The target was a tetratricopeptide-like helical domain protein from Asteroideae, possibly a single domain of it, with the sequence: MNGCLPNSFTYNIIVRELLKKNECGEAEIFLEEMINRGFMPDHATFENLLVRIPNVGKDSRLRTIVLKLTSVERKDGGMPNITSPC

The starting design was a 94-residue minibinder: SDDEVYAAILRAYPTPESDRAYARADASLLALLGKFSHAFNQRARVRRRLERLGGSDSPEARRLRERYEELGERMRRLKARIEEVLDEMEAAPA

Modelled complex:
């Protein structure tokens, strides 16, 4: 069977299916892989993340995930005009 | 309408009043995350255009670099607002 490399659309489907199955740990692994490949979750994937990741006021798991996802402003998708490394 | 969308969410997750307040904060965070993702994708498109220009110093390249910086600034502002919303959600009483 031909193993195609996941694209952004496929990553979003995989993450949403894992969240739907309440497999939040595996969903996090694919989210990190997705980000490392330069893809951002789409709106529906963020919606599932916010609804299905346990978040009871003092539990910062959702915060950790969201902050990791939004740290891409400095990553490889980042700055083609940088002549001075910073 | 926004009311119809909100009502549909509440039907899918019939919850107490605290869950309605959480759903609203959740929707605000969702909008911010969506805007962040959109800005990221737009910046990626600008980056690809700049790469095709090969580092030239044309007026087009300068406008694209300005746009790249504007999008980066927008992403930083959105991240700061996302952090504020997360702080509010964590401070809210159960």

Binder helix 2 lay across a largely nonpolar target surface that included Met40, Phe46 and Leu50. Helix 3 ran past target Val66, Leu67 and Thr70, with binder Asp87 and Glu90 forming salt bridges to target Arg63. All structures and binding effects described here were computed, not measured.

## Candidate 1

Substitution p.Asp26Arg merited attention because it improved predicted binding. Both side chains packed against target Leu50 from helix 2, and binder Ser37 gained contact with target Met40. Removing a negative charge from the vicinity of target Glu47 may have helped, although no new salt bridge appeared. This candidate became the running best.

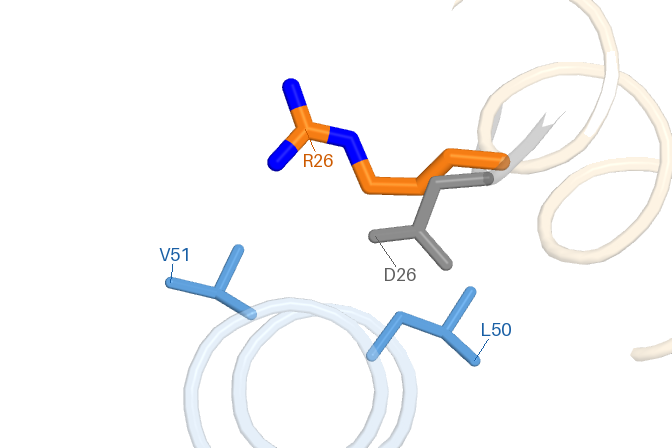
Substitution p.Asp26Arg beside target Leu50 and Val51, with the old side chain in gray, the new one in orange and target residues in blue. Each close-up shows one of several predicted models, with close polar atoms joined by dashes; the text follows the consensus of the predictions, so the two can differ.

## Candidate 2

With p.Leu30Val and p.Glu83Gln, predicted binding weakened sharply. In helix 2, Leu30 had reached target His43, Phe46, Glu47 and Leu50, whereas the shorter valine retained only Leu50. In helix 3, Gln83 merely grazed target Arg63 and Leu67, loosening glutamate's contact with the latter. Lost packing was a plausible cause, and the pair was discarded.

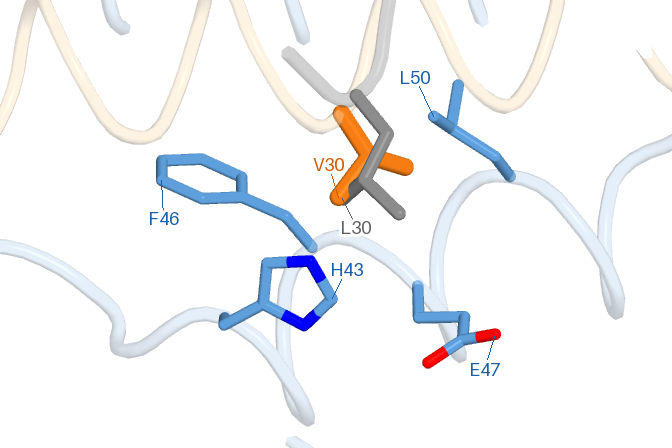
Substitution p.Leu30Val near target His43, Phe46, Glu47 and Leu50.

## Candidate 3

In the presence of p.Leu29Ile and p.Phe36Thr, modelled binding appeared greatly diminished. Both sat in helix 2. Ile29 still met target Leu50, but the small, polar Thr36 lost the phenyl ring's contacts with target Met40, Thr70 and Val72. Uncovering this patch probably contributed, although the two effects could not be separated.

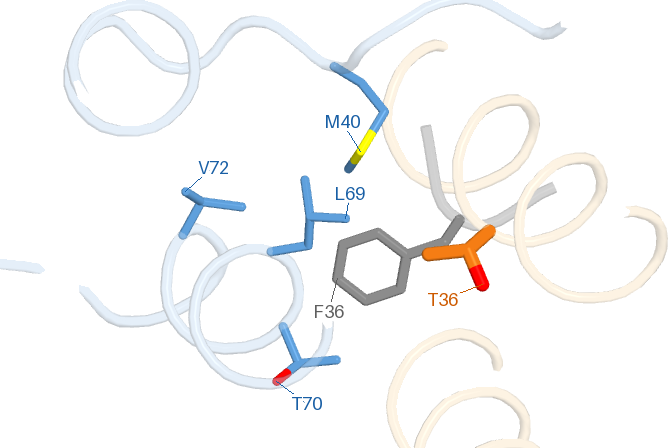
Substitution p.Phe36Thr near target Met40, Thr70 and Val72.

## Candidate 4

The p.Leu30Ile variant's engagement with the target was predicted to fall steeply. Isoleucine kept target His43, Glu47 and Leu50 but, like valine, missed Phe46. Because leucine and isoleucine are isomers, the result pointed to shape: branching next to the backbone may have kept the side chain from reaching the aromatic ring, and it also suits a helix less well.

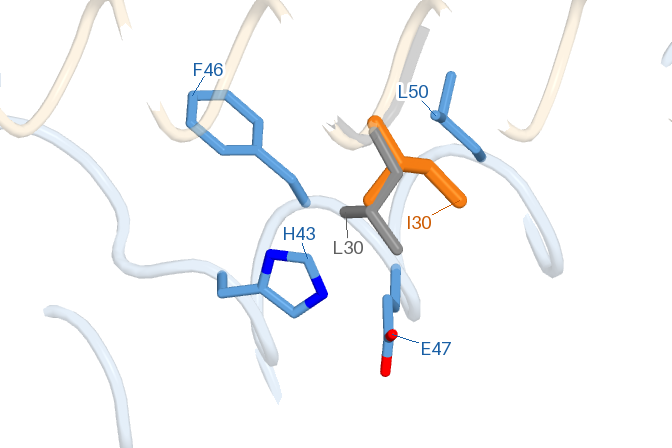
Substitution p.Leu30Ile near target His43, Phe46, Glu47 and Leu50.

## Candidate 5

The combination of p.Leu30Met and p.Leu33Asn was informative because it scarcely moved predicted binding. Flexible, unbranched methionine preserved all of Leu30's contacts, including target Phe46, consistent with a need for reach. A helical turn away, Asn33 kept target Phe46 but lost Leu50. The running best remained candidate 1.

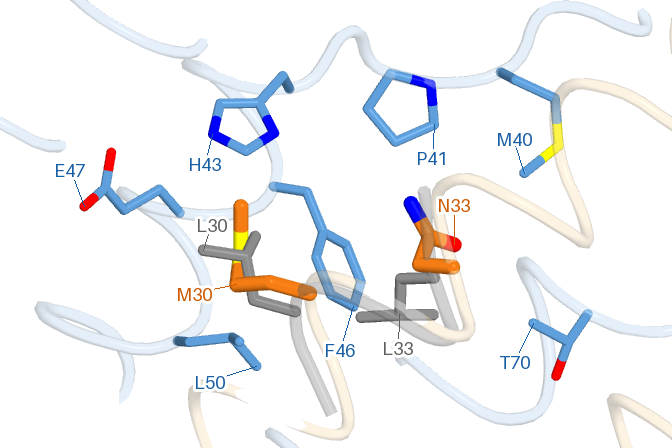
Substitutions p.Leu30Met and p.Leu33Asn near target His43, Phe46, Glu47 and Leu50.

## Candidate 6

With p.Arg26Ser and p.Lys79Arg, computed binding held steady. Ser26 only brushed target Leu50. In helix 3, where lysine had rested on target Thr70, Arg79 hydrogen-bonded to Thr70 and the Leu67 backbone and also contacted Ser71. Either a gain offset a loss or neither substitution mattered much, and neither was kept.

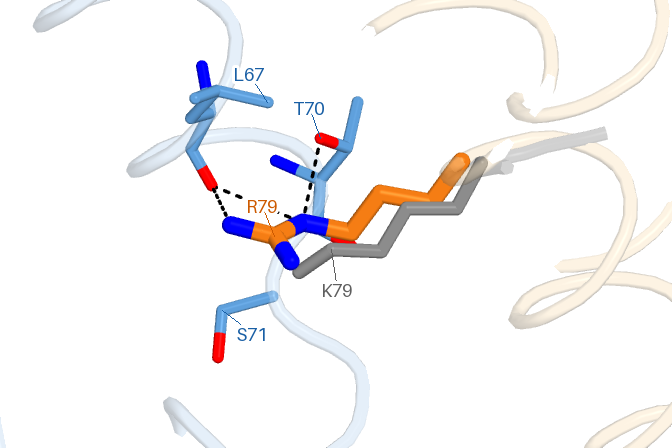
Substitution p.Lys79Arg near target Leu67, Thr70 and Ser71.

## Candidate 7

In the presence of p.Glu69Lys, predicted binding appeared unaffected. The helix 3 glutamate had made no consistent target contact, while lysine lay against Met79 in a target loop. Tolerance of the charge reversal suggested that this peripheral position contributed little. The substitution was not retained.

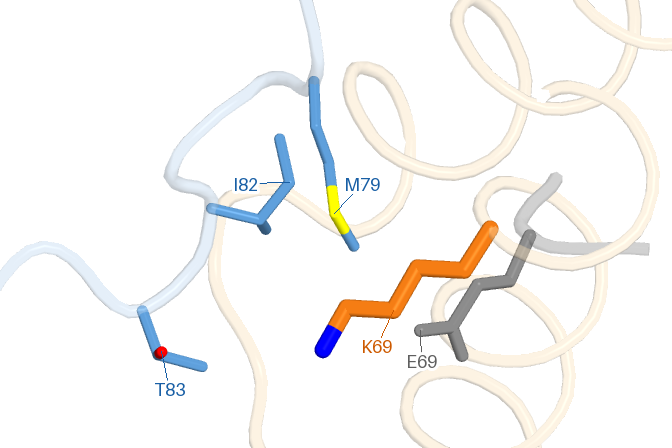
Substitution p.Glu69Lys near target Met79, Ile82 and Thr83.

## Candidate 8

The p.Val5Pro and p.Pro93Lys variant's engagement with the target was predicted to strengthen. Neither position 5, in helix 1, nor position 93, in the terminal loop, touched the target consistently before or after, and binder Glu90 lost its packing against target Arg63. The contacts therefore did not explain the gain. Both substitutions joined p.Asp26Arg in the running best.

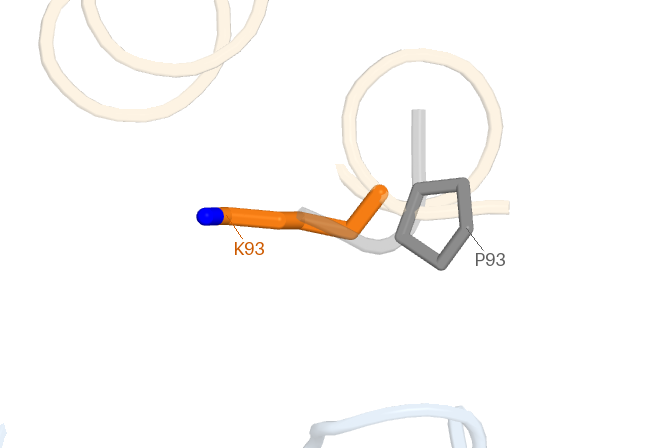
Substitution p.Pro93Lys, with no target residue close enough to be drawn.

## Candidate 9

The pair p.Arg26Ser and p.Lys79Arg, now made in the updated running best, was of interest because it again left predicted binding essentially unchanged. Ser26 largely withdrew from target Leu50, while Arg79 added hydrogen bonds to target Thr70 and the Leu67 backbone. As in candidate 6, these bonds brought the pair no net advantage.

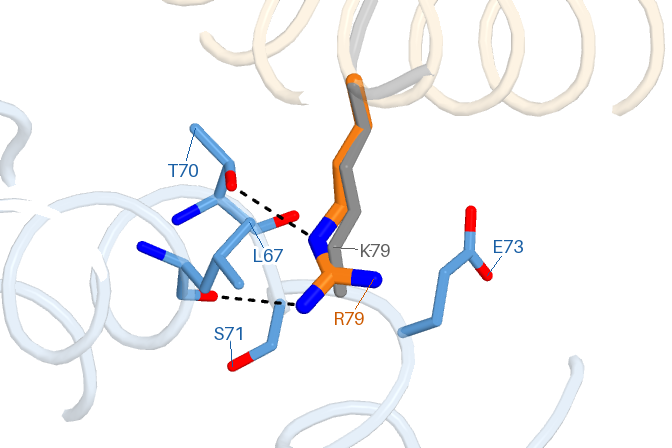
Substitution p.Lys79Arg near target Leu67, Thr70, Ser71 and Glu73.

## Candidate 10

With p.Glu69Leu and p.Glu83Lys, both in helix 3, modelled binding stayed level. Leu69 contacted target Met79, as glutamate did in the current running best. Lys83 gave up target Leu67 and only skimmed Arg63. The pair was not kept, but it suggested that position 83's contact with Leu67 was dispensable, making valine the likelier cause of the loss in candidate 2.

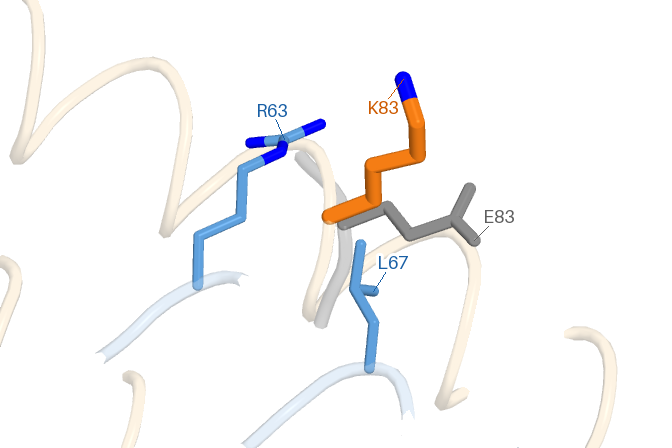
Substitution p.Glu83Lys near target Arg63 and Leu67.

## Candidate 11

In the presence of p.Arg26Phe and p.Glu83Met, predicted binding appeared diminished. Phe26 retained target Leu50 and added Val51, and Met83 took over glutamate's packing against target Leu67. Elsewhere, binder Tyr22 lost a hydrogen bond to target Asn55. The contacts offered no clear explanation, but making both positions hydrophobic did not help.

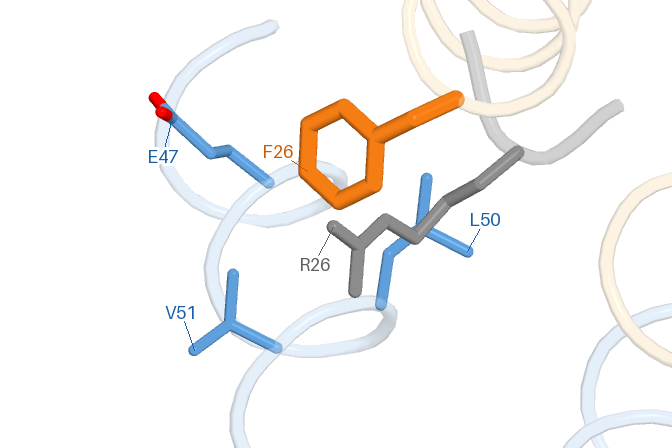
Substitution p.Arg26Phe near target Glu47, Leu50 and Val51.

## Candidate 12

The p.Leu29Trp variant's engagement with the target was expected to fade markedly. Tryptophan extended beyond target Leu50 to Leu62 and Val66, but binder Leu30 lost target His43, binder Leu33 lost target Leu50, and the Tyr22 hydrogen bond to target Asn55 disappeared. The bulky indole may have gained its contacts by displacing helix 2 from its close fit.

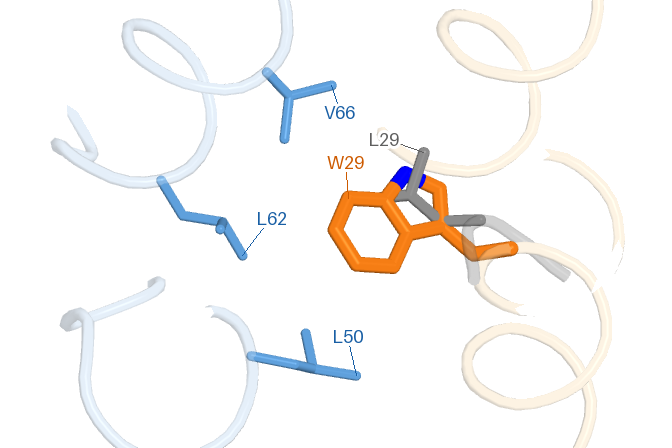
Substitution p.Leu29Trp near target Leu50, Leu62 and Val66.

## Candidate 13

Together, p.Phe36Leu and p.Leu86Asp were notable because they severely impaired predicted binding. No reliable bound arrangement emerged, so the new contacts could not be assessed. Phe36 had covered target Met40, Thr70 and Val72, while Leu86 in helix 3 had packed against target Arg63, Val66 and Leu67. Shrinking one nonpolar side chain and charging the other may have undermined both helices' hold.

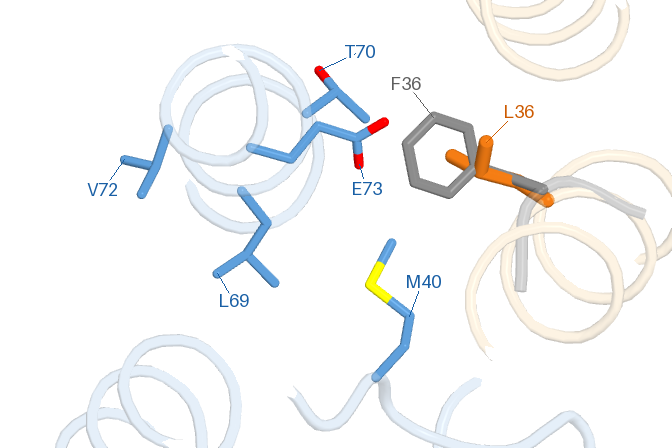
Substitution p.Phe36Leu near target Met40, Thr70 and Val72.

## Candidate 14

With p.Arg26Gly and p.Met89Val, computed binding dropped substantially. Gly26 scarcely reached target Leu50, and Val89 in helix 3 lost methionine's glancing contacts with target Asn55 and Leu62. Since serine had been tolerated at position 26 alongside Arg79, lost contact alone seemed an insufficient explanation. Glycine and valine both favor helices less than the residues they replaced and may have destabilized the binder.

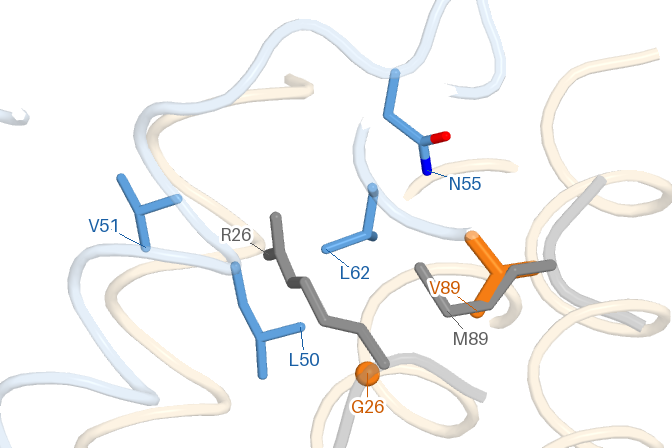
Substitutions p.Arg26Gly and p.Met89Val near target Leu50, Val51, Asn55 and Leu62.

## Candidate 15

In the presence of p.Phe36Met and p.Glu83Arg, modelled binding appeared reduced. Met36 kept target Thr70 but lost Met40 and Val72, suggesting that a flexible chain covered this patch less well than a ring. Arg83 still packed against target Leu67 but placed a positive charge near target Arg63. Either could have contributed, although lysine had been tolerated at position 83 in candidate 10.

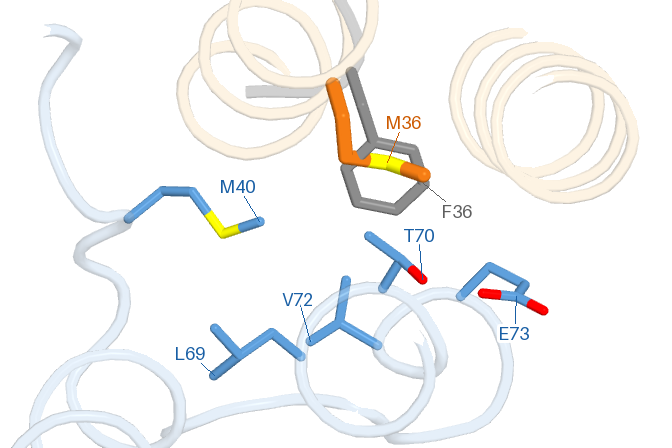
Substitution p.Phe36Met near target Met40, Thr70 and Val72.

## Candidate 16

The p.Ala12Leu and p.Asp19Leu variant's engagement with the target was predicted to increase. In helix 1, Leu12 reached target Asn55, which alanine had not, while position 19 in helix 2 still lacked consistent target contact. Binder Pro5 now met target Val51 and Arg52, and binder Arg26 gained target Val51. Lost were the Tyr22 hydrogen bond to target Asn55, Phe36's contact with target Val72 and the Glu90 salt bridge to target Arg63. Closer seating of helix 1 may have outweighed these losses, though neither substitution was tested alone. Both were retained.

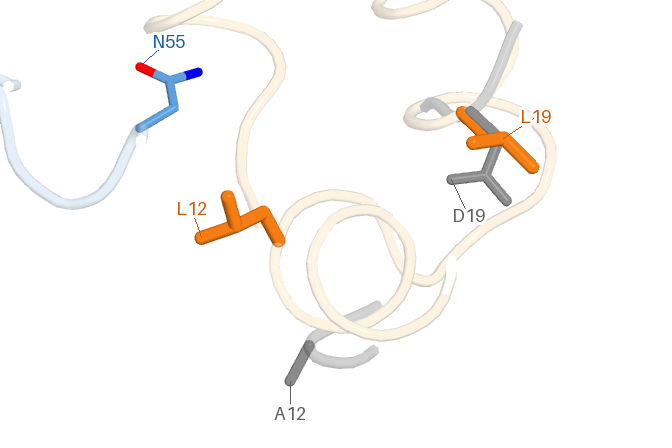
Substitutions p.Ala12Leu and p.Asp19Leu with target Asn55, the old binder overlaid on the new pose.

## Final design and target preferences

Candidate 16 was the best overall, combining p.Val5Pro, p.Ala12Leu, p.Asp19Leu, p.Asp26Arg and p.Pro93Lys. Its predicted binding far exceeded that of the starting design, and its interface was modelled with confidence. Its sequence was: SDDEPYAAILRLYPTPESLRAYARARASLLALLGKFSHAFNQRARVRRRLERLGGSDSPEARRLRERYEELGERMRRLKARIEEVLDEMEAAKA

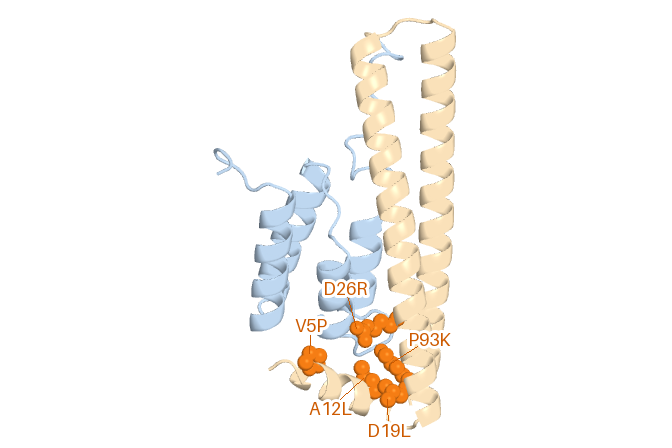
The final complex, with the target in pale blue, the binder in pale orange and side chains that differ from the start as orange spheres.

The predictions favored a closely fitted nonpolar core on helix 2. Binder position 30 needed a side chain that reached target Phe46, such as leucine or perhaps methionine, and position 29 suited leucine against target Leu50. Phenylalanine was preferred at position 36, over target Met40 and Thr70, as was leucine at position 86, against target Val66 and Leu67, although both were only replaced alongside other substitutions.

Around this core, the predictions favored arginine over aspartate at position 26, and a helix 1 that reached target Val51, Arg52 and Asn55. The final model also paired binder Asp2, Arg43 and Asp87 with target Arg52, Asp76 and Arg63, respectively, but these salt bridges were not tested directly. Positions 33, 69, 79 and 83 each tolerated some change.

The predictions argued against valine or isoleucine at position 30 and tryptophan at position 29, and more tentatively against smaller residues at position 36, a charge at position 86 and poor helix formers at positions 26 and 89. Added contacts were no guarantee of better predicted binding, particularly when they came at the expense of neighboring packing.